# Fitting a nanobody to an aromatic surface flanked by charges

How do you cover a patch of aromatic rings while satisfying the charged and polar groups around it? Rings favor close nonpolar contact, but a polar group that loses its water needs a new partner. That was the problem posed by this site on a toxin-antitoxin system YwqK family antitoxin from Micrococcales.

Here is the target: MSAVEHFDGEVKSGDAEYWYRSGRKKAEGRFADGLFTGTWTWWRDNGELLQQGAFVAGEQHGLWRRWHDTGALMDEGEWVHGKRSGEWTHYDKLGEVRRVVTHPAR

And here is the starting binder, a 125-residue nanobody: EVQLQASGGGFVQPGGSLRLSCAASGYTFGGNSMGWFRQAPGKEREFVSAIDLDEGSTTYYADSVKGRFTISRDNSKNTVYLQMNSLRAEDTATYYCAPIVILGTRLFLLSPKYWGQGTQVTVSS

This is the structural model for those sequences.
Amino acid sequence: MSAVEHFDGEVKSGDAEYWYRSGRKKAEGRFADGLFTGTWTWWRDNGELLQQGAFVAGEQHGLWRRWHDTGALMDEGEWVHGKRSGEWTHYDKLGEVRRVVTHPAR
Amino acid sequence: EVQLQASGGGFVQPGGSLRLSCAASGYTFGGNSMGWFRQAPGKEREFVSAIDLDEGSTTYYADSVKGRFTISRDNSKNTVYLQMNSLRAEDTATYYCAPIVILGTRLFLLSPKYWGQGTQVTVSS
């Protein structure tokens, strides 16, 4: 089984879960009116986190994080109205800050 | 800003070949799926090809390009490629790459408001 999805009529609505062919969790979150909504989490096929953040009506919103394949944080920052906003911090695989990028405040 | 930059476009005769590259600054796509999209003048942007992170690096193609285009990637170079063979006039477009997610059988743009610069492919006699 590679997916569990719920529908209201023909439109995706409610909790959703997805798996890799290995059986490990690939992603989970929720749809509303066919759009990503609420907190979504993705994993790598090695079991480590890949990325996590929320959507509002299909657009990324709020704090988002990604992780390296080692499990160390890769970057983090905010999305507002589907665009990056404010300071975004990027880390190397050793956990050291590699770069800070400042985006226009949204 | 973090941007995905497509390159490798050019002018080519029908039946010719080109190889496009997609590279990123500040984005490590070894953890995310990547997609190629194209937009011809006066038309909406359309899906071309995608590569997923699952075992074997599963690939996907729009029907109009199957058998002619091949997507691949080299995580050590943080680069995704699109080999385009047997090019036709209808392949004329600006080509873009973008991070995506593939869930079940459907493809979603991860950041639908973010596009890098594209690369022009022109197929003409």
């Amino acid at each position: 089984m590679s997916a569990v999805e719920h529908f209201d009529g023909e439109v995706k609505s409610g909790d959703a879960e997805y798996w890799y062919r290995s059986g490990r969790k690939k992603a989970e979150g929720r749809f509303a009116d066919g759009l990503f909504t609420g907190t979504w989490t993705w994993w790598r096929d090695n079991g480590e986190l890949l990325q996590q953040g929320a959507f509002v009506a299909g657009e990324q919103h709020g704090l988002w994080r990604r992780w390296h394949d080692t499990g160390a944080l890769m970057d983090e920052g905010e999305w507002v109205h589907g665009k990056r906003s404010g300071e975004w911090t990027h880390y190397d695989k050793l956990g050291e800050v590699r770069r800070v990028v400042t985006h226009p405040a949204r | 800003e973090v941007q995905l930059q497509a390159s490798g476009g050019g002018f080519v005769q029908p039946g010719g070949s080109l190889r496009l590259s997609c590279a990123a600054s500040g984005y490590t796509f070894g953890g995310n799926s990547m997609g190629w999209f194209r937009q011809a003048p006066g038309k909406e942007r359309e899906f071309v090809s995608a590569i997923d992170l699952d075992e074997g690096s599963t690939t996907y193609y729009a029907d109009s390009v199957k058998g002619r285009f091949t997507i691949s990637r080299d995580n050590s170079k943080n680069t995704v490629y699109l080999q385009m063979n047997s090019l036709r006039a209808e392949d004329t477009a600006t080509y873009y790459c973008a991070p995506i997610v593939i869930l079940g059988t459907r493809l979603f743009l991860l950041s639908p408001k973010y596009w890098g610069q594209g690369t022009q492919v022109t197929v003409s006699s």

All structures and binding effects were computed, and would need confirming by experiment. Numbering runs sequentially along each chain, without an antibody scheme. Each trial made substitutions in the best binder so far, the incumbent, and was compared with it.

## Trial 1: L110->Y

Predicted affinity following L110->Y turned out far lower. This CDR3 leucine had only grazed target Q51, F55 and Q60, yet with tyrosine the binder could not be placed reliably. Perhaps the larger ring was hard to accommodate in this design.

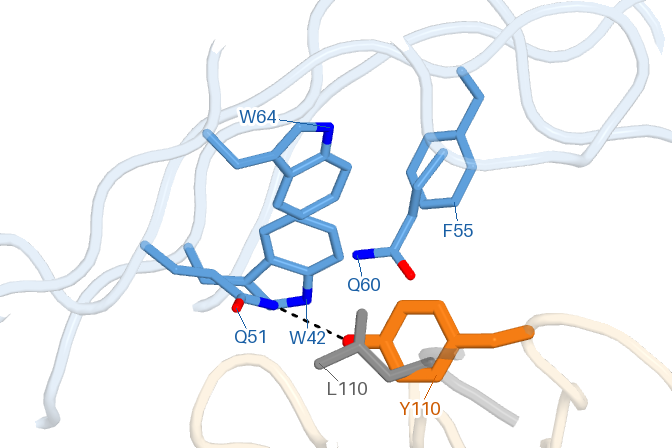
L110->Y beside target Q51, F55 and Q60, with the old side chain gray, the new one orange and target residues blue. Here and below, any dashes link polar atoms that lie close in one sampled model; the discussion ignores those that don't recur across predictions.

## Trial 2: D54->E and F108->G

Bearing D54->E in CDR2 and F108->G in CDR3, the binder was predicted to bind far less strongly. D54 had rested against target Y20 and formed a salt bridge with target R21, while F108 had covered target F31 and F36. No dependable pose emerged, and either the longer acid or the missing ring could have been responsible.

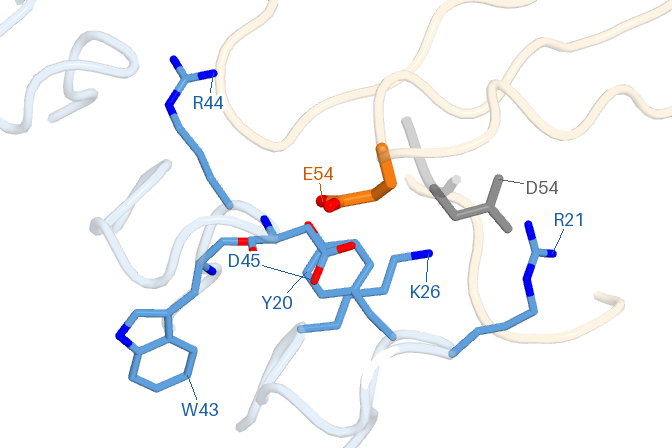
D54->E, laid onto the incumbent's pose, near target Y20 and R21.

## Trial 3: T58->S

Modelling T58->S suggested poorer binding. This CDR2 threonine had just brushed target R21. Serine kept the hydroxyl and dropped a methyl group, yet the pose became uncertain, which so faint a contact did not explain.

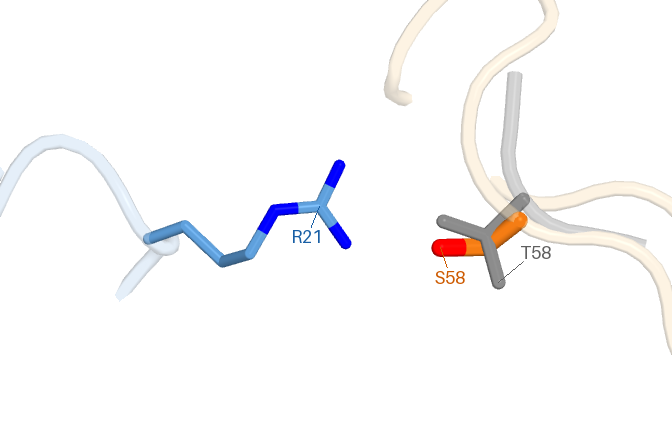
T58->S, laid onto the incumbent's pose, near target R21.

## Trial 4: F108->Y

If you made F108->Y, predicted binding went up. The ring still lay against target F31 and F36, and its new hydroxyl hydrogen-bonded to target K12. Tyrosine apparently served both the aromatic patch and its polar edge, although binder T28 lost contact with target M74. This became the incumbent.

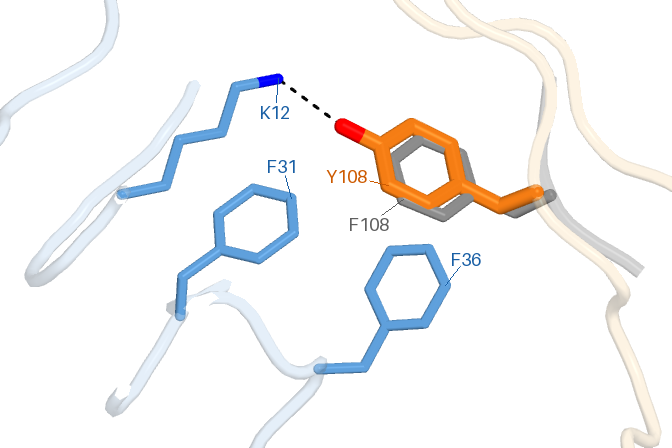
F108->Y with target K12, F31 and F36.

## Trial 5: N32->D

Computed affinity following N32->D turned out about the same. In CDR1, asparagine's hydrogen bonds to target Q51 and R66 gave way to a salt bridge with that arginine. It looked like an even trade, and the incumbent stayed.

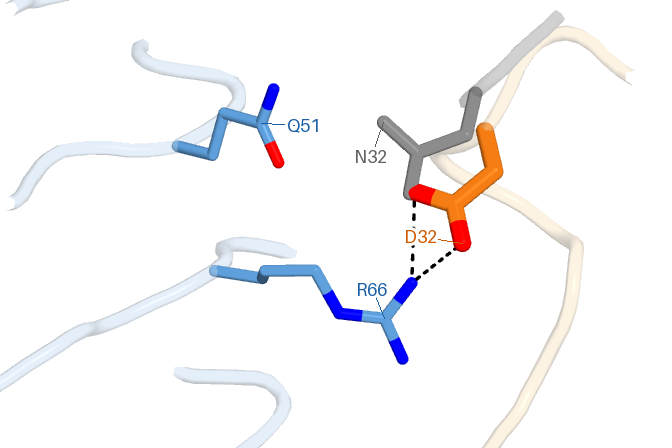
N32->D with target Q51 and R66.

## Trial 6: P112->G

Bearing P112->G, the binder was expected to bind less strongly. This CDR3 proline had skimmed target G58, and glycine skimmed target G82 instead, while binder T28 regained target M74. Those contacts hardly explained a loss. Proline restricts the backbone, so glycine may have loosened the loop.

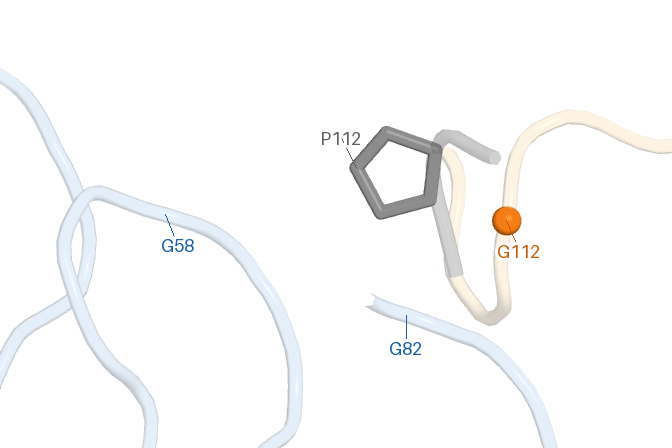
P112->G with target G58 and G82.

## Trial 7: P112->K

Modelling P112->K suggested far poorer binding. Lysine gave up proline's light touch on target G58 and found no lasting partner, and neighboring binder S111 lost its hydrogen bond to target Q60. That again fitted a role for proline in shaping the loop.

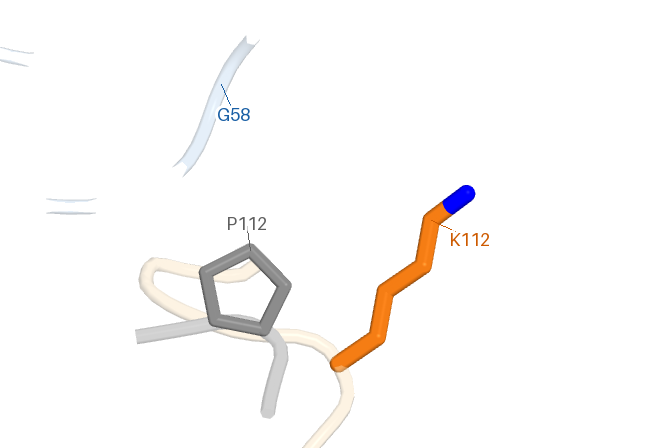
P112->K with target G58.

## Trial 8: Y108->P and P112->W

If you made Y108->P and P112->W together, predicted binding fell steeply, leaving no trustworthy pose. One substitution removed the side chain that met target K12, F31 and F36, and the other put a bulky ring where proline had approached target G58. Their effects could not be separated.

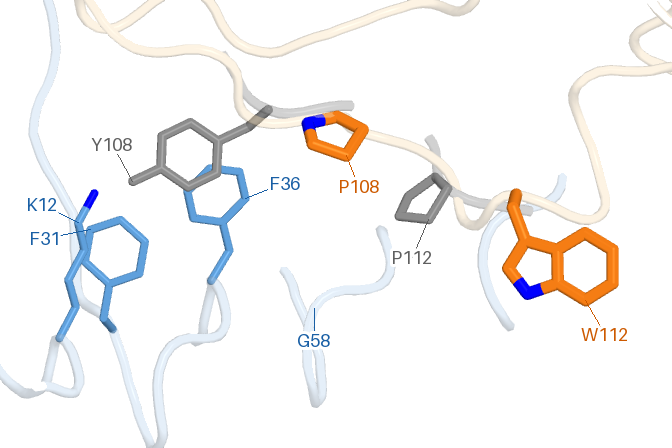
Y108->P and P112->W with target K12, F31, F36 and G58.

## Trial 9: L103->V and P112->A

Predicted affinity following L103->V and P112->A turned out far lower, and the binder's placement was unclear. In CDR3, L103 had nestled against target Y18, F36 and W40. The shorter valine may have fitted those rings poorly, but losing the proline could also have done the damage.

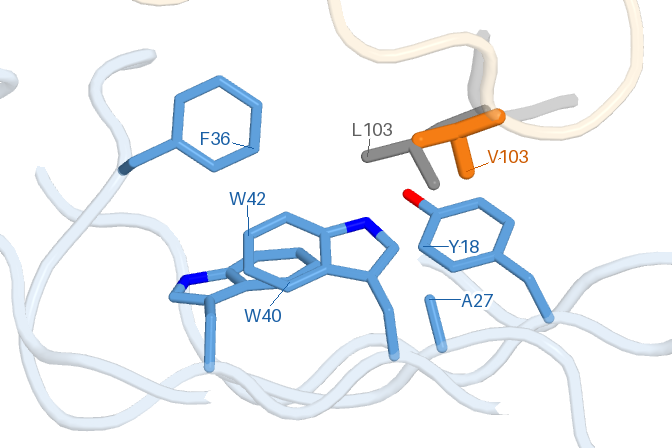
L103->V with target Y18, F36 and W40.

## Trial 10: S111->N

Bearing S111->N, the binder held the target with about the same modelled strength. This CDR3 serine had hydrogen-bonded to target Q60 and leaned on target W79. Asparagine bonded to the backbone of target G82 instead, apparently a fair exchange. The incumbent kept serine.

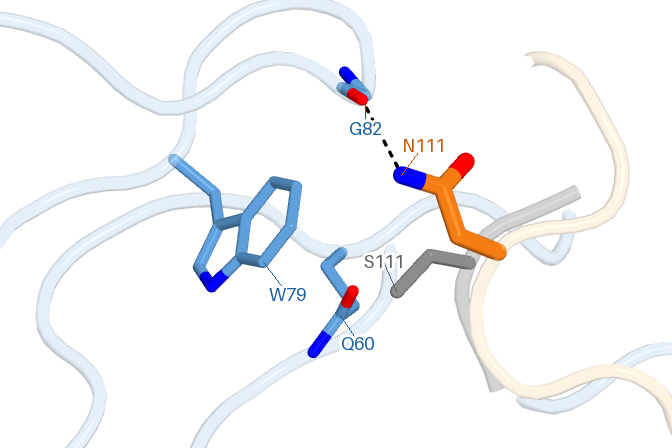
S111->N with target Q60, W79 and G82.

## Trial 11: N32->D and V101->T

Modelling N32->D with V101->T suggested better binding. D32 again swapped asparagine's hydrogen bonds for a salt bridge to target R66. In CDR3, V101 had touched target F36 and W42. Threonine, similar in shape but carrying a hydroxyl, let go of F36, stayed against W42 and hydrogen-bonded to it.

Elsewhere, binder T28, L53 and L110 settled against target M74, L50 and W42, respectively, while binder F29 lost a backbone hydrogen bond to target R66. Since N32->D alone had been neutral, the gain probably came from threonine, by itself or in concert with the aspartate. Both substitutions joined Y108 in the new incumbent.

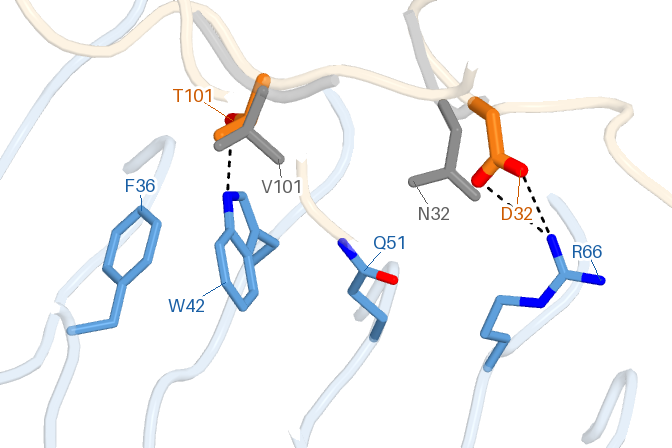
V101->T and N32->D with target F36, W42, Q51 and R66.

## Trial 12: K113->D

If you made K113->D, predicted binding went down. This CDR3 lysine had formed a salt bridge with target E59 and a hydrogen bond to the backbone of target H81. Aspartate held no stable contact, presumably because it was too short and shared the glutamate's charge.

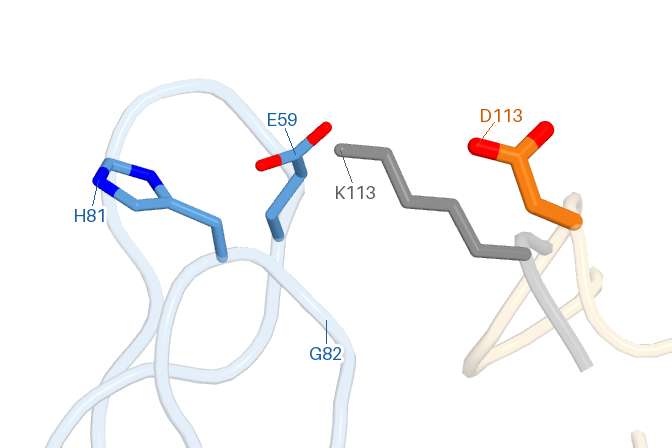
K113->D with target E59, H81 and G82.

## Trial 13: L110->Y and P112->G

Computed affinity following L110->Y and P112->G turned out lower. Tyrosine kept leucine's contact with target W42 and added packing and a hydrogen bond with target Q51. Position 112 had no consistent partner before or after. Over in CDR2, however, L53 left target L50, and E55 lost its backbone hydrogen bond to target D45, along with a close approach of their like charges. New local contacts did not guarantee a better interface.

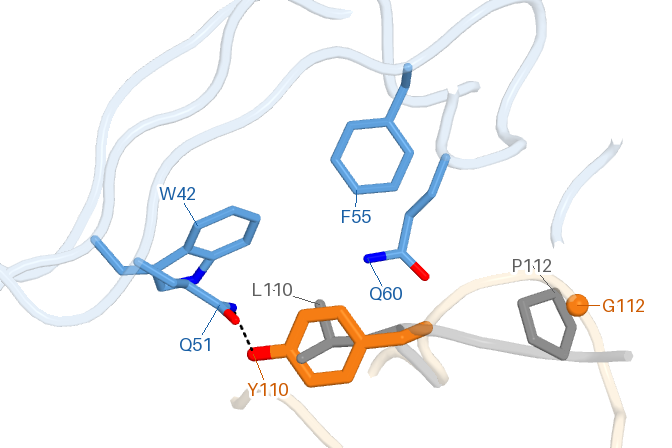
L110->Y and P112->G with target W42 and Q51.

## Trial 14: I102->M

Bearing I102->M, the binder was predicted to bind less strongly. This CDR3 position kept its backbone hydrogen bond to target K26, and binder K113 gained packing against target E59. But binder L53 and D54 lost their packing against target L50 and Y20, and binder E55 its bond to target D45. The branched isoleucine may have helped hold CDR2 in place.

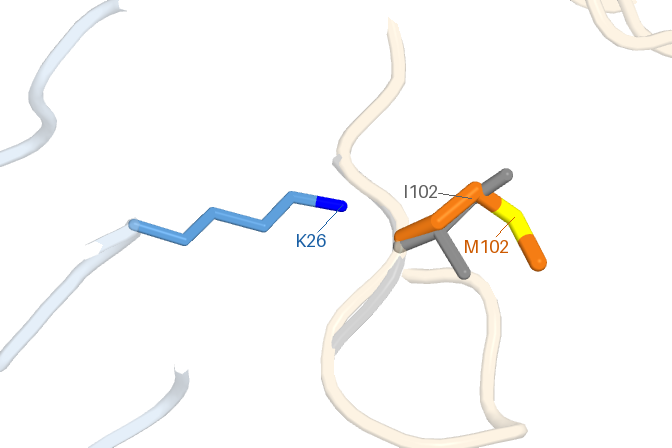
I102->M with target K26.

## Trial 15: P112->G

Modelling P112->G alone on this incumbent suggested poorer binding. Neither residue engaged the target consistently, yet binder L53 and E55 lost the same packing and hydrogen bond, and K113 lost its salt bridge to target E59. Such indirect losses pointed to loop shape, and meant glycine could have accounted for the decline in trial 13.

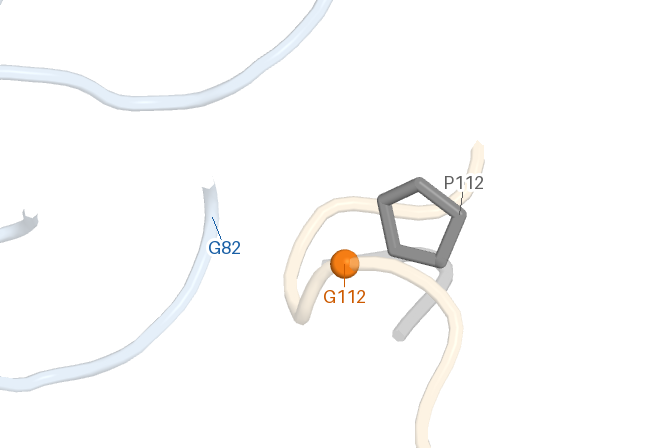
P112->G with target G82.

## Trial 16: L103->Y

If you made L103->Y, predicted binding dropped sharply. Leucine's partners, target Y18, F36 and W40, might have seemed to invite another ring, but no convincing pose was found. Tyrosine was plausibly too large or too polar for that space.

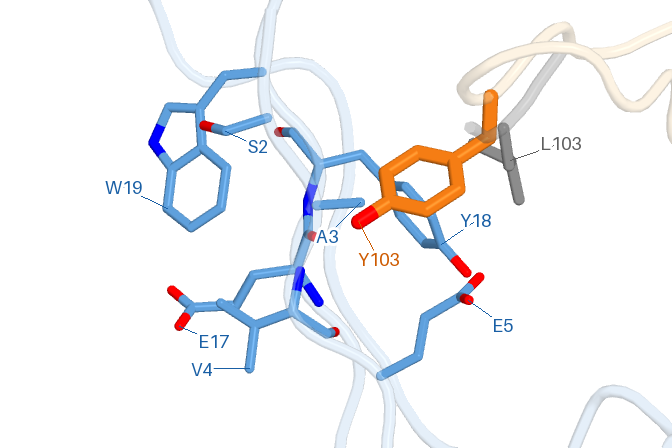
L103->Y, laid onto the incumbent's pose, near target E17, Y18 and W19.

## Trial 17: L110->Y and K113->D

Predicted affinity following L110->Y and K113->D turned out far lower. Y110 again met target W42 and Q51, while D113 abandoned target E59 and H81 to lie against target K83. The pose shifted, costing binder Y27 its packing against target R66 and R84, and binder T28 its backbone bond to target R66. The drop exceeded that from K113->D alone, suggesting that tyrosine added to the cost here.

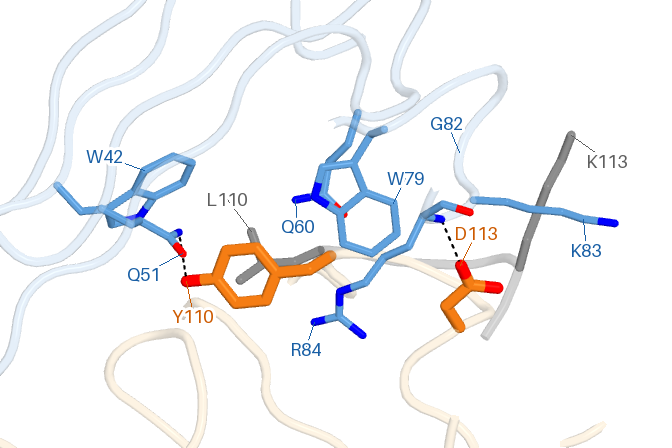
L110->Y and K113->D with target W42, Q51, K83 and R84.

## Trial 18: I102->V and L103->I

Bearing I102->V and L103->I, the binder was expected to bind far less strongly. The original pair had supplied the backbone bond to target K26 and the fit against target Y18, F36 and W40. Both replacements were still aliphatic, yet no reliable pose remained. Shape seemed to matter, though neither substitution could be singled out.

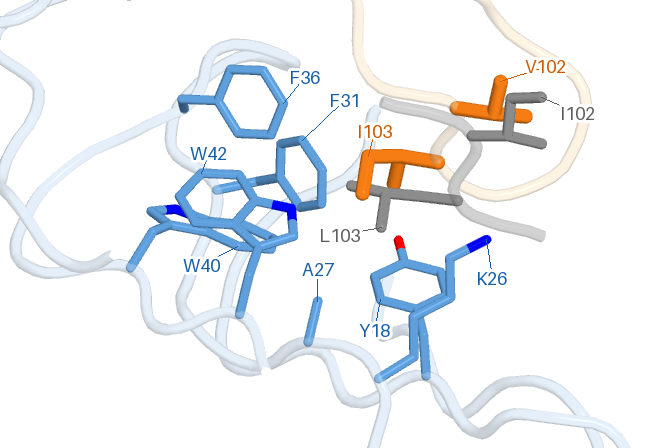
L103->I and I102->V with target Y18, K26, F36 and W40.

## The design with N32->D, V101->T and F108->Y

The best design overall came from trial 11: EVQLQASGGGFVQPGGSLRLSCAASGYTFGGDSMGWFRQAPGKEREFVSAIDLDEGSTTYYADSVKGRFTISRDNSKNTVYLQMNSLRAEDTATYYCAPITILGTRLYLLSPKYWGQGTQVTVSS

It was predicted to bind far better than the starting nanobody, with a confidently modelled interface.

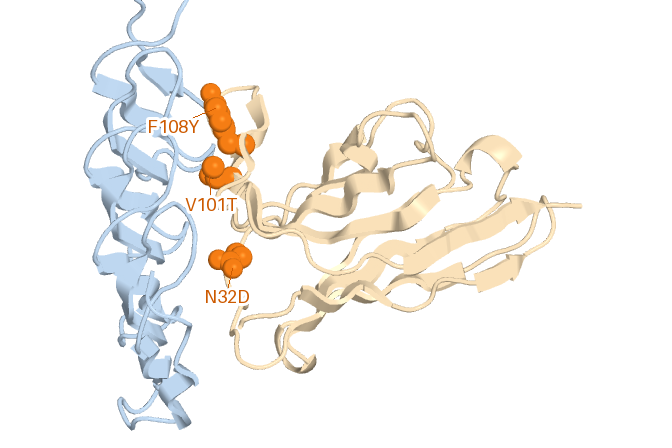
The whole final complex, with the target pale blue, the binder pale orange and the side chains changed by N32->D, V101->T and F108->Y as orange spheres.

So what did this target want? On its aromatic surface, the predictions favored leucine at binder position 103, with isoleucine beside it at 102. They also favored side chains that could both pack and hydrogen-bond: tyrosine at 108 for target F31, F36 and K12, and threonine at 101, tested only alongside D32, for target W42.

Around that surface, the favored design paired opposite charges: binder K113 with target E59, and binder D32, D52 and D54 with target R66, K26 and R21. Binder positions 32 and 111 each tolerated an alternative polar side chain.

The predictions argued against reversing the charge at 113, enlarging 103 or 110 to tyrosine, trimming T58 to serine, and replacing P112, a residue that scarcely met the target but probably positioned those that did.